A lone tryptophan sits among the leucines and phenylalanines of a helix in IscR, the Fe-S cluster assembly transcriptional regulator of Gammaproteobacteria. That greasy stretch is the site for a 68-residue minibinder with two main helices. Every structure and binding outcome here comes from computation, not measurement.

Target: MKLTTKGRYAVTAMLDLALHAKVKHVRLAEIAERQDLSMAYLEQLFRSLKQAKLVDSVRGAKGGYRLARSDQDITLAQILLAVGEQLNLACGAGATCNEQDPCLTHGIWNNLSAELIGFFDSKTLNSLAKSRDVQTLATRQDVTQIGNIPVEIFR

Starting binder: SISPKAYRKRLAEAKVEAREGMGTARALIRLAEELSAQMPDDREEVRENKGFIERVERILSEFEAVAQ

The two are predicted to dock like this:
Amino acid sequence: MKLTTKGRYAVTAMLDLALHAKVKHVRLAEIAERQDLSMAYLEQLFRSLKQAKLVDSVRGAKGGYRLARSDQDITLAQILLAVGEQLNLACGAGATCNEQDPCLTHGIWNNLSAELIGFFDSKTLNSLAKSRDVQTLATRQDVTQIGNIPVEIFR
Amino acid sequence: SISPKAYRKRLAEAKVEAREGMGTARALIRLAEELSAQMPDDREEVRENKGFIERVERILSEFEAVAQ
Repeated sequence: MKLTTKGRYAVTAMLDLALHAKVKHVRLAEIAERQDLSMAYLEQLFRSLKQAKLVDSVRGAKGGYRLARSDQDITLAQILLAVGEQLNLACGAGATCNEQDPCLTHGIWNNLSAELIGFFDSKTLNSLAKSRDVQTLATRQDVTQIGNIPVEIFR
Repeated sequence: SISPKAYRKRLAEAKVEAREGMGTARALIRLAEELSAQMPDDREEVRENKGFIERVERILSEFEAVAQ
């Protein structure tokens, strides 16, 4: 499994929640169908997202998932780290590298990690959810899921 | 100090870590570019996102040069 695959799917699933879980909880099967994702893989991701307190779940017939806090307070860095994306690209665990005895690539790793973490931490789930292209796609997905009866939720 | 054999071993280990890290970093940068195309409709933010991509690509070039 590629590292970016779990990150991409996690962001996609969280975006689906931000758009569809405003009034009710959303079941993973709904996300799996809308986003064409494996149900088994979503279960694994949501276990991690719940542990990181990014989503809440409720069991039962009206159960499902929703965001644990406002999408303005959830950054892409938080989502990626929650599912195990390695944004902190440090020197290898078995290396003797440290700040006082750095390896040949120590400073380059630190600079790269700082740029990646800073970038993803500056992007909120809210800003992505509000983009015109995402909202257009979400509307199309909602129509497809309900069959031939259009359901338009614009605003 | 360090023996020539120990030095070559440390360098070989660094090259392996660099290749793995470069693969991960390129994948994350590609994800960032995709998200950037979806998010900004502000010229200043587009400029900032482009600056980020350029800085990361410059860092990767330095990393690859050292990893040889």

Each variant is compared with the current lead, initially the starting binder. Mutated residues are always the binder's, and the partners they touch are the target's.

Problem: Are serine in place of Glu17 and aspartate in place of Glu34 likely to harm binding? On the first helix, Glu17 grazes Trp109, while Glu34 forms a salt bridge with Arg8.

Solution: No, they are likely very beneficial, and this becomes the current lead. Ser17 makes only light contact, Asp34 keeps the bridge and adds Phe154, and binder Arg10 pairs with target Asp101. Shorter side chains may let the helix settle, though neither earns sole credit.

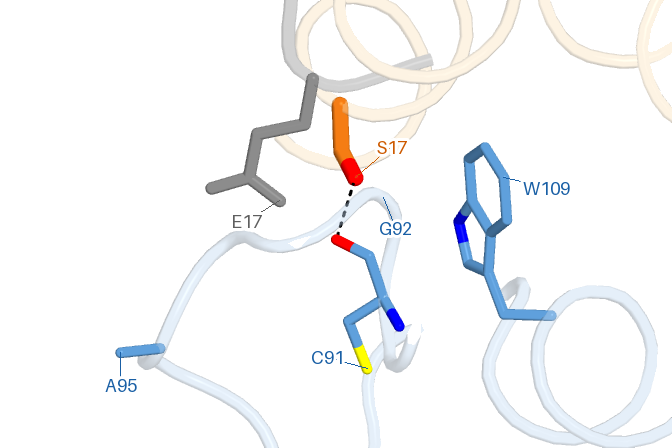
Serine (orange) in place of Glu17 (gray), with target Cys91, Gly92, Ala95 and Trp109 in blue. The close-ups each come from a single predicted structure, whose polar contacts are dashed; some don't hold up in repeat predictions, and the text doesn't count them.

Problem: Would tryptophans in place of Leu31 and Glu45 weaken or strengthen predicted binding? Leu31 touches Arg8, Leu80, Phe120 and Phe154; Glu45, on the second helix, pairs with Lys123.

Solution: Probably neither. Trp31 meets Phe119 and Phe120, and Trp45 leans on Lys123. Binder Glu48 takes over the salt bridge, perhaps compensating.

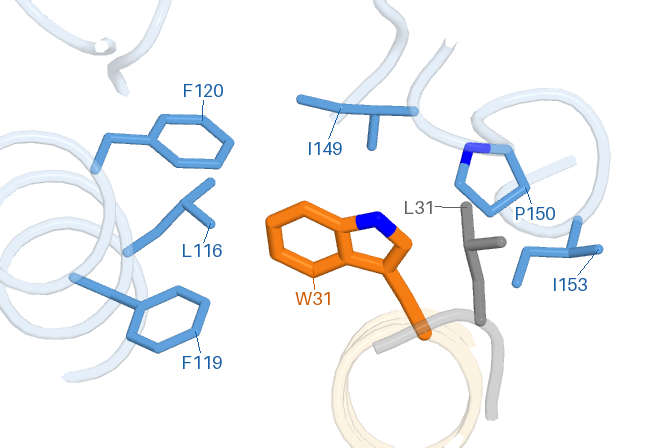
Tryptophan in place of Leu31, overlaid near target Phe119 and Phe120.

Problem: Should we expect methionine in place of Ile29 and glutamine in place of Asn49 to change binding? Ile29 brushes Leu116, and Asn49 hydrogen-bonds to Lys123.

Solution: Predicted binding stays intact. Neither replacement holds a steady contact, suggesting that this hydrogen bond is dispensable.

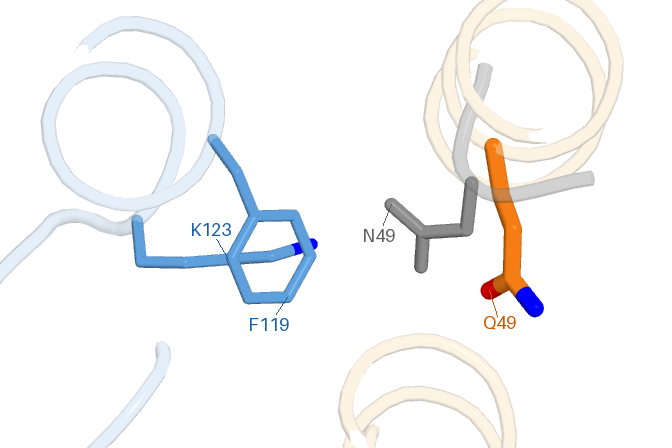
Glutamine in place of Asn49, with target Phe119 and Lys123.

Problem: What is the net effect of tyrosine in place of Ser36 and leucine in place of Ile59? Ser36 skims Phe119, while Ile59 rests against Asn111 and Leu112.

Solution: No net effect is predicted. Tyr36 reaches Leu128, and Leu59 keeps both partners, as befits a similar hydrophobic side chain. Binder Arg10 loses its salt bridge without apparent cost.

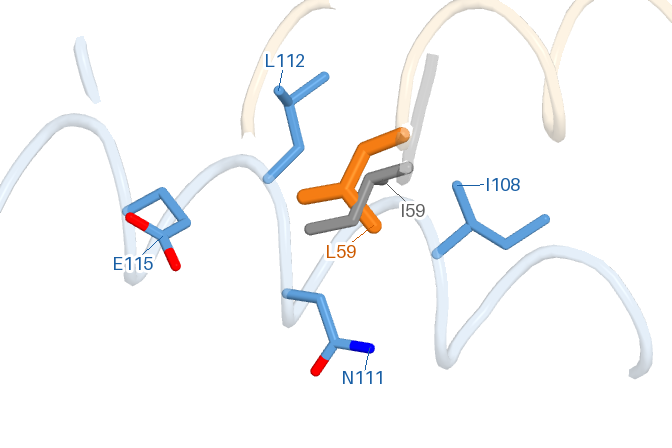
Leucine in place of Ile59, with target Asn111 and Leu112.

Problem: Does computed affinity rise or fall with tryptophan in place of Arg10 and tyrosine in place of Leu11? Along a target loop, Arg10 engages Asp101 and the Pro102 backbone, and Leu11 touches Leu104.

Solution: Predicted affinity falls sharply. Both rings contact Leu104, and Trp10 adds Cys103, but this packing may be a poor substitute for arginine's polar interactions.

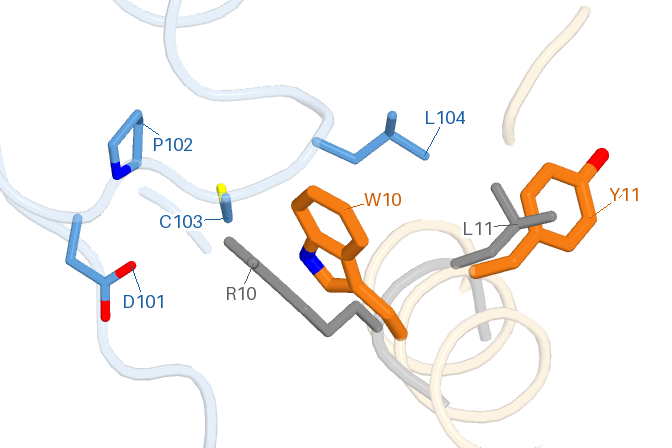
Tryptophan and tyrosine in place of Arg10 and Leu11, beside target Asp101 through Leu104.

Problem: Are valine in place of Arg10 and isoleucine in place of Leu35 likely to hurt? Arg10 holds that same loop, while Leu35 nestles against Leu76, Phe120 and Phe154.

Solution: Yes, likely badly. Ile35 keeps those partners and adds Phe119, but Val10 has no steady contact. Releasing the loop is the more plausible cause.

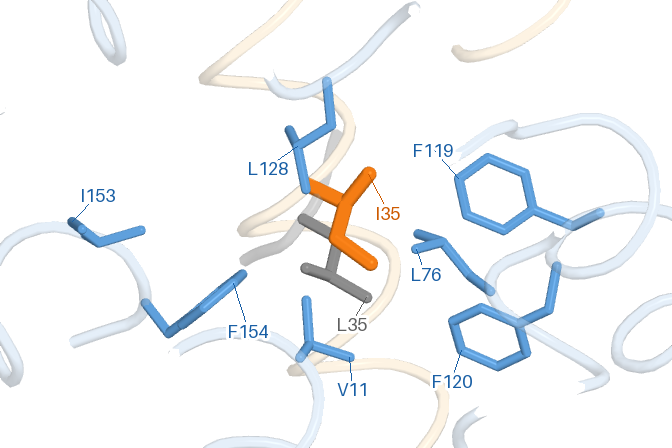
Isoleucine in place of Leu35, among target Leu76, Phe119, Phe120 and Phe154.

Problem: Would glycine in place of Tyr7 and methionine in place of Gln38 make modelled binding weaker or stronger? Tyr7 covers Leu104, and Gln38 hydrogen-bonds with Ser131 and Ile153.

Solution: Weaker, most likely. Met38 lies against Leu128, Ile153 and Phe154 but forfeits the Ile153 hydrogen bond. Gly7 gives up Leu104, and its flexibility may also loosen the helix.

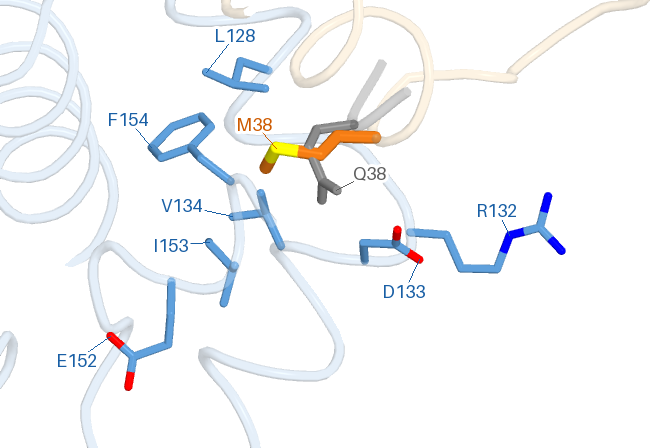
Methionine in place of Gln38, with target Leu128, Ile153 and Phe154.

Problem: Should we expect methionine in place of Asn49 and lysine in place of Ile59 to leave binding intact? Asn49 bonds to Lys123, and Ile59 contacts Asn111 and Leu112.

Solution: Expect a large change for the worse. The binder shifts, with Met49 on Phe119 and Lys59 paired with Glu115. A salt bridge may not repay the lost hydrophobic packing.

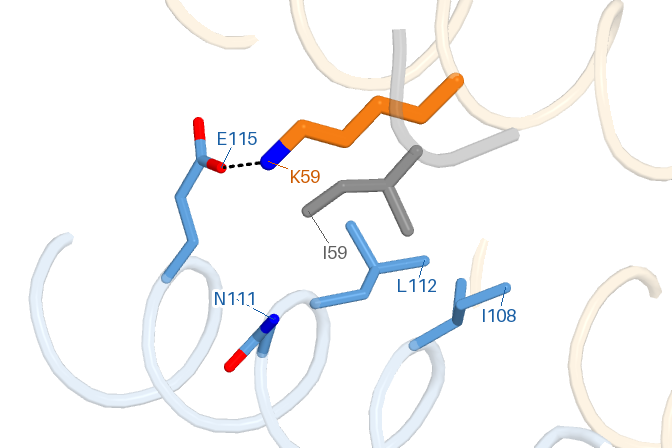
Lysine in place of Ile59, with target Asn111, Leu112 and Glu115.

Problem: What is the net effect of leucine in place of Tyr7 and tyrosine in place of Phe63? Tyr7 touches Leu104; Phe63 sits against Ile108, Trp109 and Leu112.

Solution: A large predicted loss. Leu7 lets go of Leu104, and Tyr63 trades Leu112 for Thr105. The echo of the glycine variant implicates position 7, though the added hydroxyl may also suit its greasy surroundings poorly.

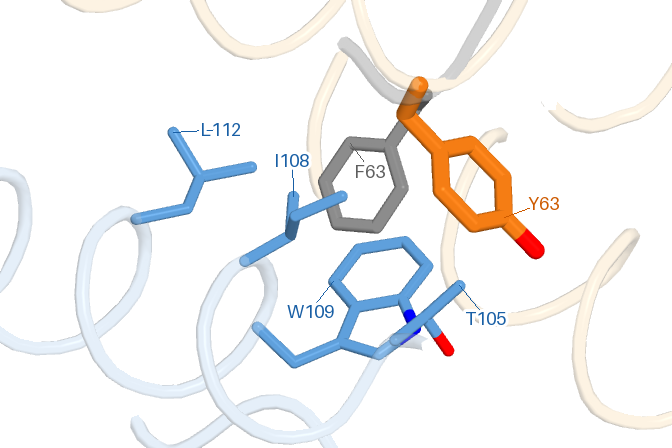
Tyrosine in place of Phe63, with target Thr105, Ile108 and Trp109.

Problem: Is predicted affinity gained or lost with proline in place of Phe52 and isoleucine in place of Phe63? Phe52 spans Glu115, Leu116 and Phe119, while Phe63 covers Ile108, Trp109 and Leu112.

Solution: Computed affinity is lost. Pro52 scarcely reaches the target, and Ile63 drops Leu112. Proline removes a broad ring and probably strains the second helix too.

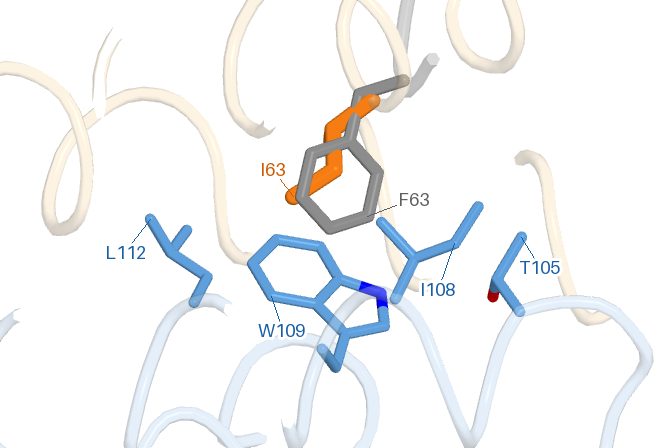
Isoleucine in place of Phe63, with target Ile108, Trp109 and Leu112.

Problem: Are leucine in place of Ala14 and tyrosine in place of Ala32 likely to be harmful? Ala14 touches Leu104, and Ala32 faces Phe119 and Phe120.

Solution: Yes, likely very harmful. Leu14 moves to Cys103, while Tyr32 adds Leu76 and Lys123. Binder Leu31 loses target Phe120, suggesting that extra bulk disturbs a close fit.

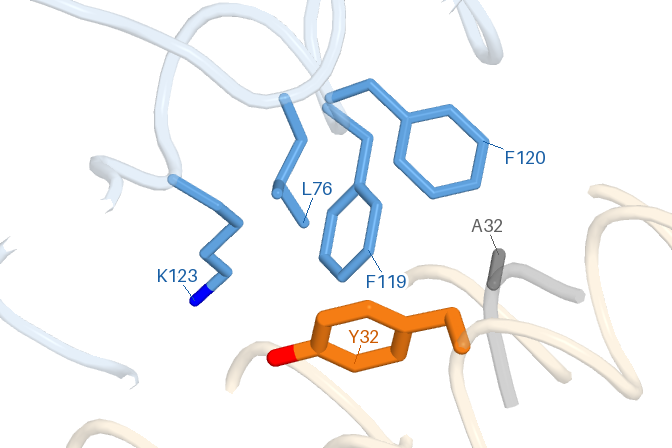
Tyrosine in place of Ala32, among target Leu76, Phe119, Phe120 and Lys123.

Problem: Would phenylalanine in place of Leu11 and leucine in place of Asn49 make predicted binding weaker or stronger? Leu11 contacts Leu104, and Asn49 bonds to Lys123.

Solution: Weaker, most likely. Phe11 keeps Leu104, while Leu49 settles on Glu115, Leu116 and Phe119. It may displace its neighbors, since binder Phe52 loses Phe119 and binder Arg55 loses Glu115.

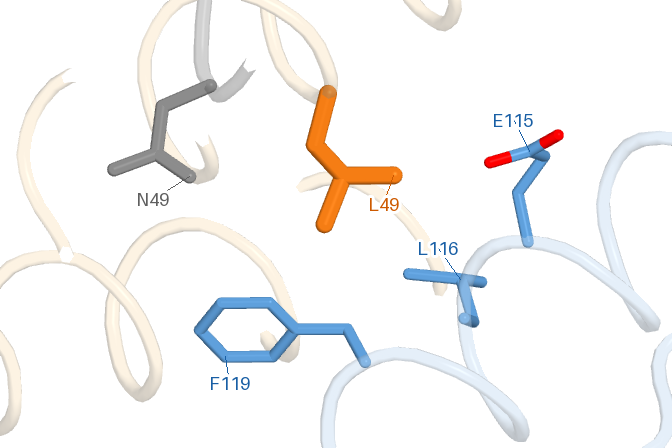
Leucine in place of Asn49, overlaid near target Glu115, Leu116 and Phe119.

Problem: Should we expect tyrosine in place of Arg55 and tryptophan in place of Leu60 to change binding? Arg55 forms a salt bridge with Glu115, and Leu60 just reaches Leu112.

Solution: Yes, the prediction is far worse. The binder cannot be placed reliably, so contacts cannot explain the result.

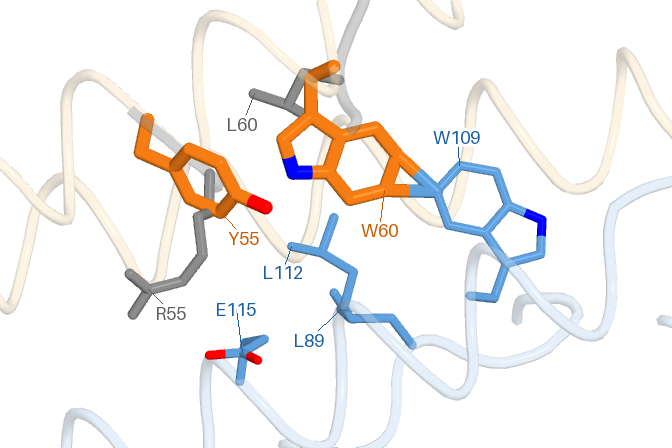
Tyrosine and tryptophan in place of Arg55 and Leu60, with target Leu112 and Glu115.

Problem: What is the net effect of methionine in place of Ala14 and aspartate in place of Val56? Ala14 meets Leu104, while Val56 lies against Leu112 and Glu115.

Solution: A large loss in modelled binding. Met14 finds no steady partner, and Asp56 keeps valine's neighbors but puts negative charge beside Glu115. Repulsion plausibly contributes, and binder Ile59 also loses its packing.

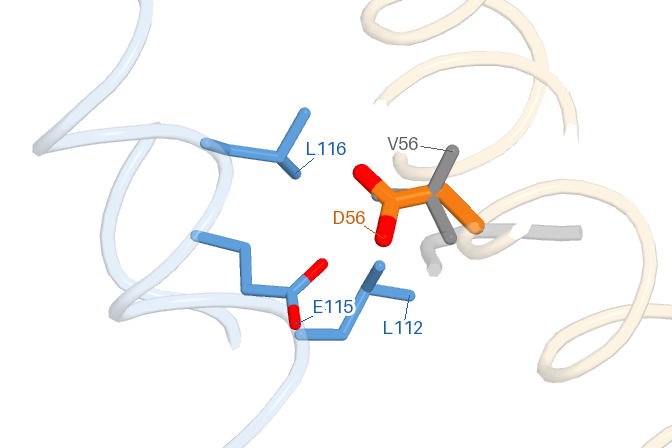
Aspartate in place of Val56, with target Leu112, Glu115 and Leu116.

Problem: Does computed affinity rise or fall with lysine in place of Arg10 and methionine in place of Glu45? Arg10 engages Asp101 and Pro102, and Glu45 pairs with Lys123.

Solution: Predicted affinity rises, and both mutations join the current lead. Lys10 preserves the polar contacts and adds Leu104, while Met45 lies along Lys123. Retained positive charge plus extra packing may explain the gain, but neither mutation is tested alone.

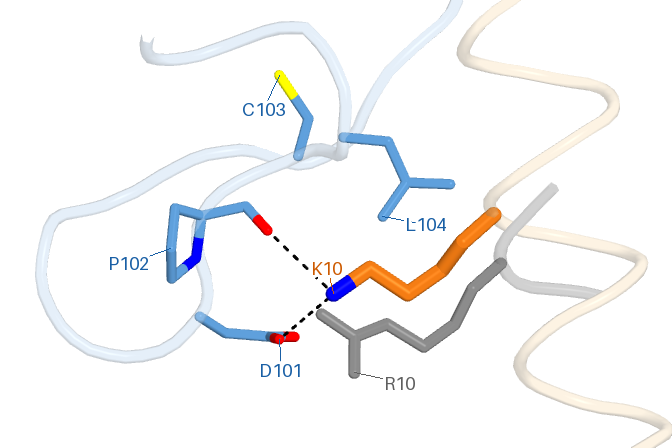
Lysine in place of Arg10, with target Asp101, Pro102 and Leu104.

Problem: Are tyrosines in place of Asn49 and Phe52 likely to harm binding? Asn49 bonds to Lys123, and Phe52 rests on Glu115 and Phe119.

Solution: Yes, likely severely. Both tyrosines contact Phe119, and Tyr52 also reaches Leu116 and Phe120. Crowding may be why the binder shifts, its Ser17 losing hydrogen bonds to target Thr105 and Trp109.

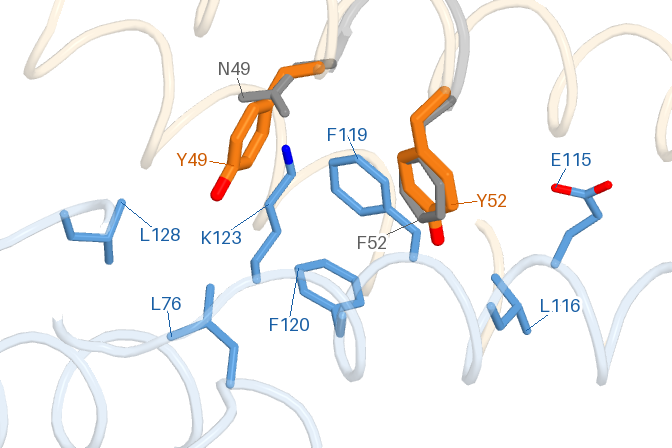
Tyrosines in place of Asn49 and Phe52, overlaid near target Leu116, Phe119 and Phe120.

Problem: Would aspartate in place of Gln38 and leucine in place of Phe63 weaken or strengthen predicted binding? Gln38 now only grazes Ser131 and Asp133; Phe63 touches Ile108 and Trp109.

Solution: Probably neither, so the current lead stands. The binder shifts, Asp38 skims Asp133, and Leu63 keeps both partners while adding Thr105. An aromatic ring seems optional here.

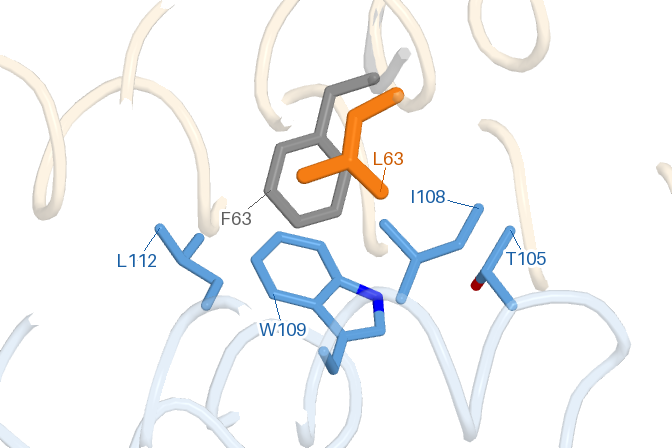
Leucine in place of Phe63, overlaid near target Thr105, Ile108 and Trp109.

The best design overall carries Lys10, Ser17, Asp34 and Met45, and is predicted to bind far better than the start: SISPKAYRKKLAEAKVSAREGMGTARALIRLAEDLSAQMPDDREMVRENKGFIERVERILSEFEAVAQ

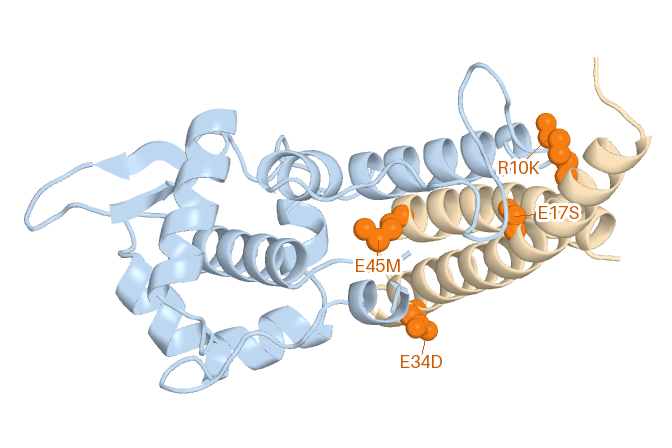
The final complex, with the target pale blue, the binder pale orange and the mutated side chains as orange spheres.

What does IscR want? The predictions favor a hydrophobic face along the target helix from Ile108 to Phe120, supplied by binder Leu28, Leu31, Phe52, Ile59 and Phe63, with leucine tolerated at 59 and 63. Polar partners border it: binder Lys10 for target Asp101, binder Arg55 for target Glu115, and the small binder Ser17 for target Gly92, Thr105 and Trp109. Binder Met45 offers a flexible, nonpolar surface to target Lys123.

The predictions also favor keeping the binder's Tyr7, Leu11 and compact Ala14 and Ala32. They disfavor charge at binder positions 56 and 59, hydrophobic replacements at 10 and 49, and proline at 52. Because every mutation comes paired with another, each single-position preference remains an inference.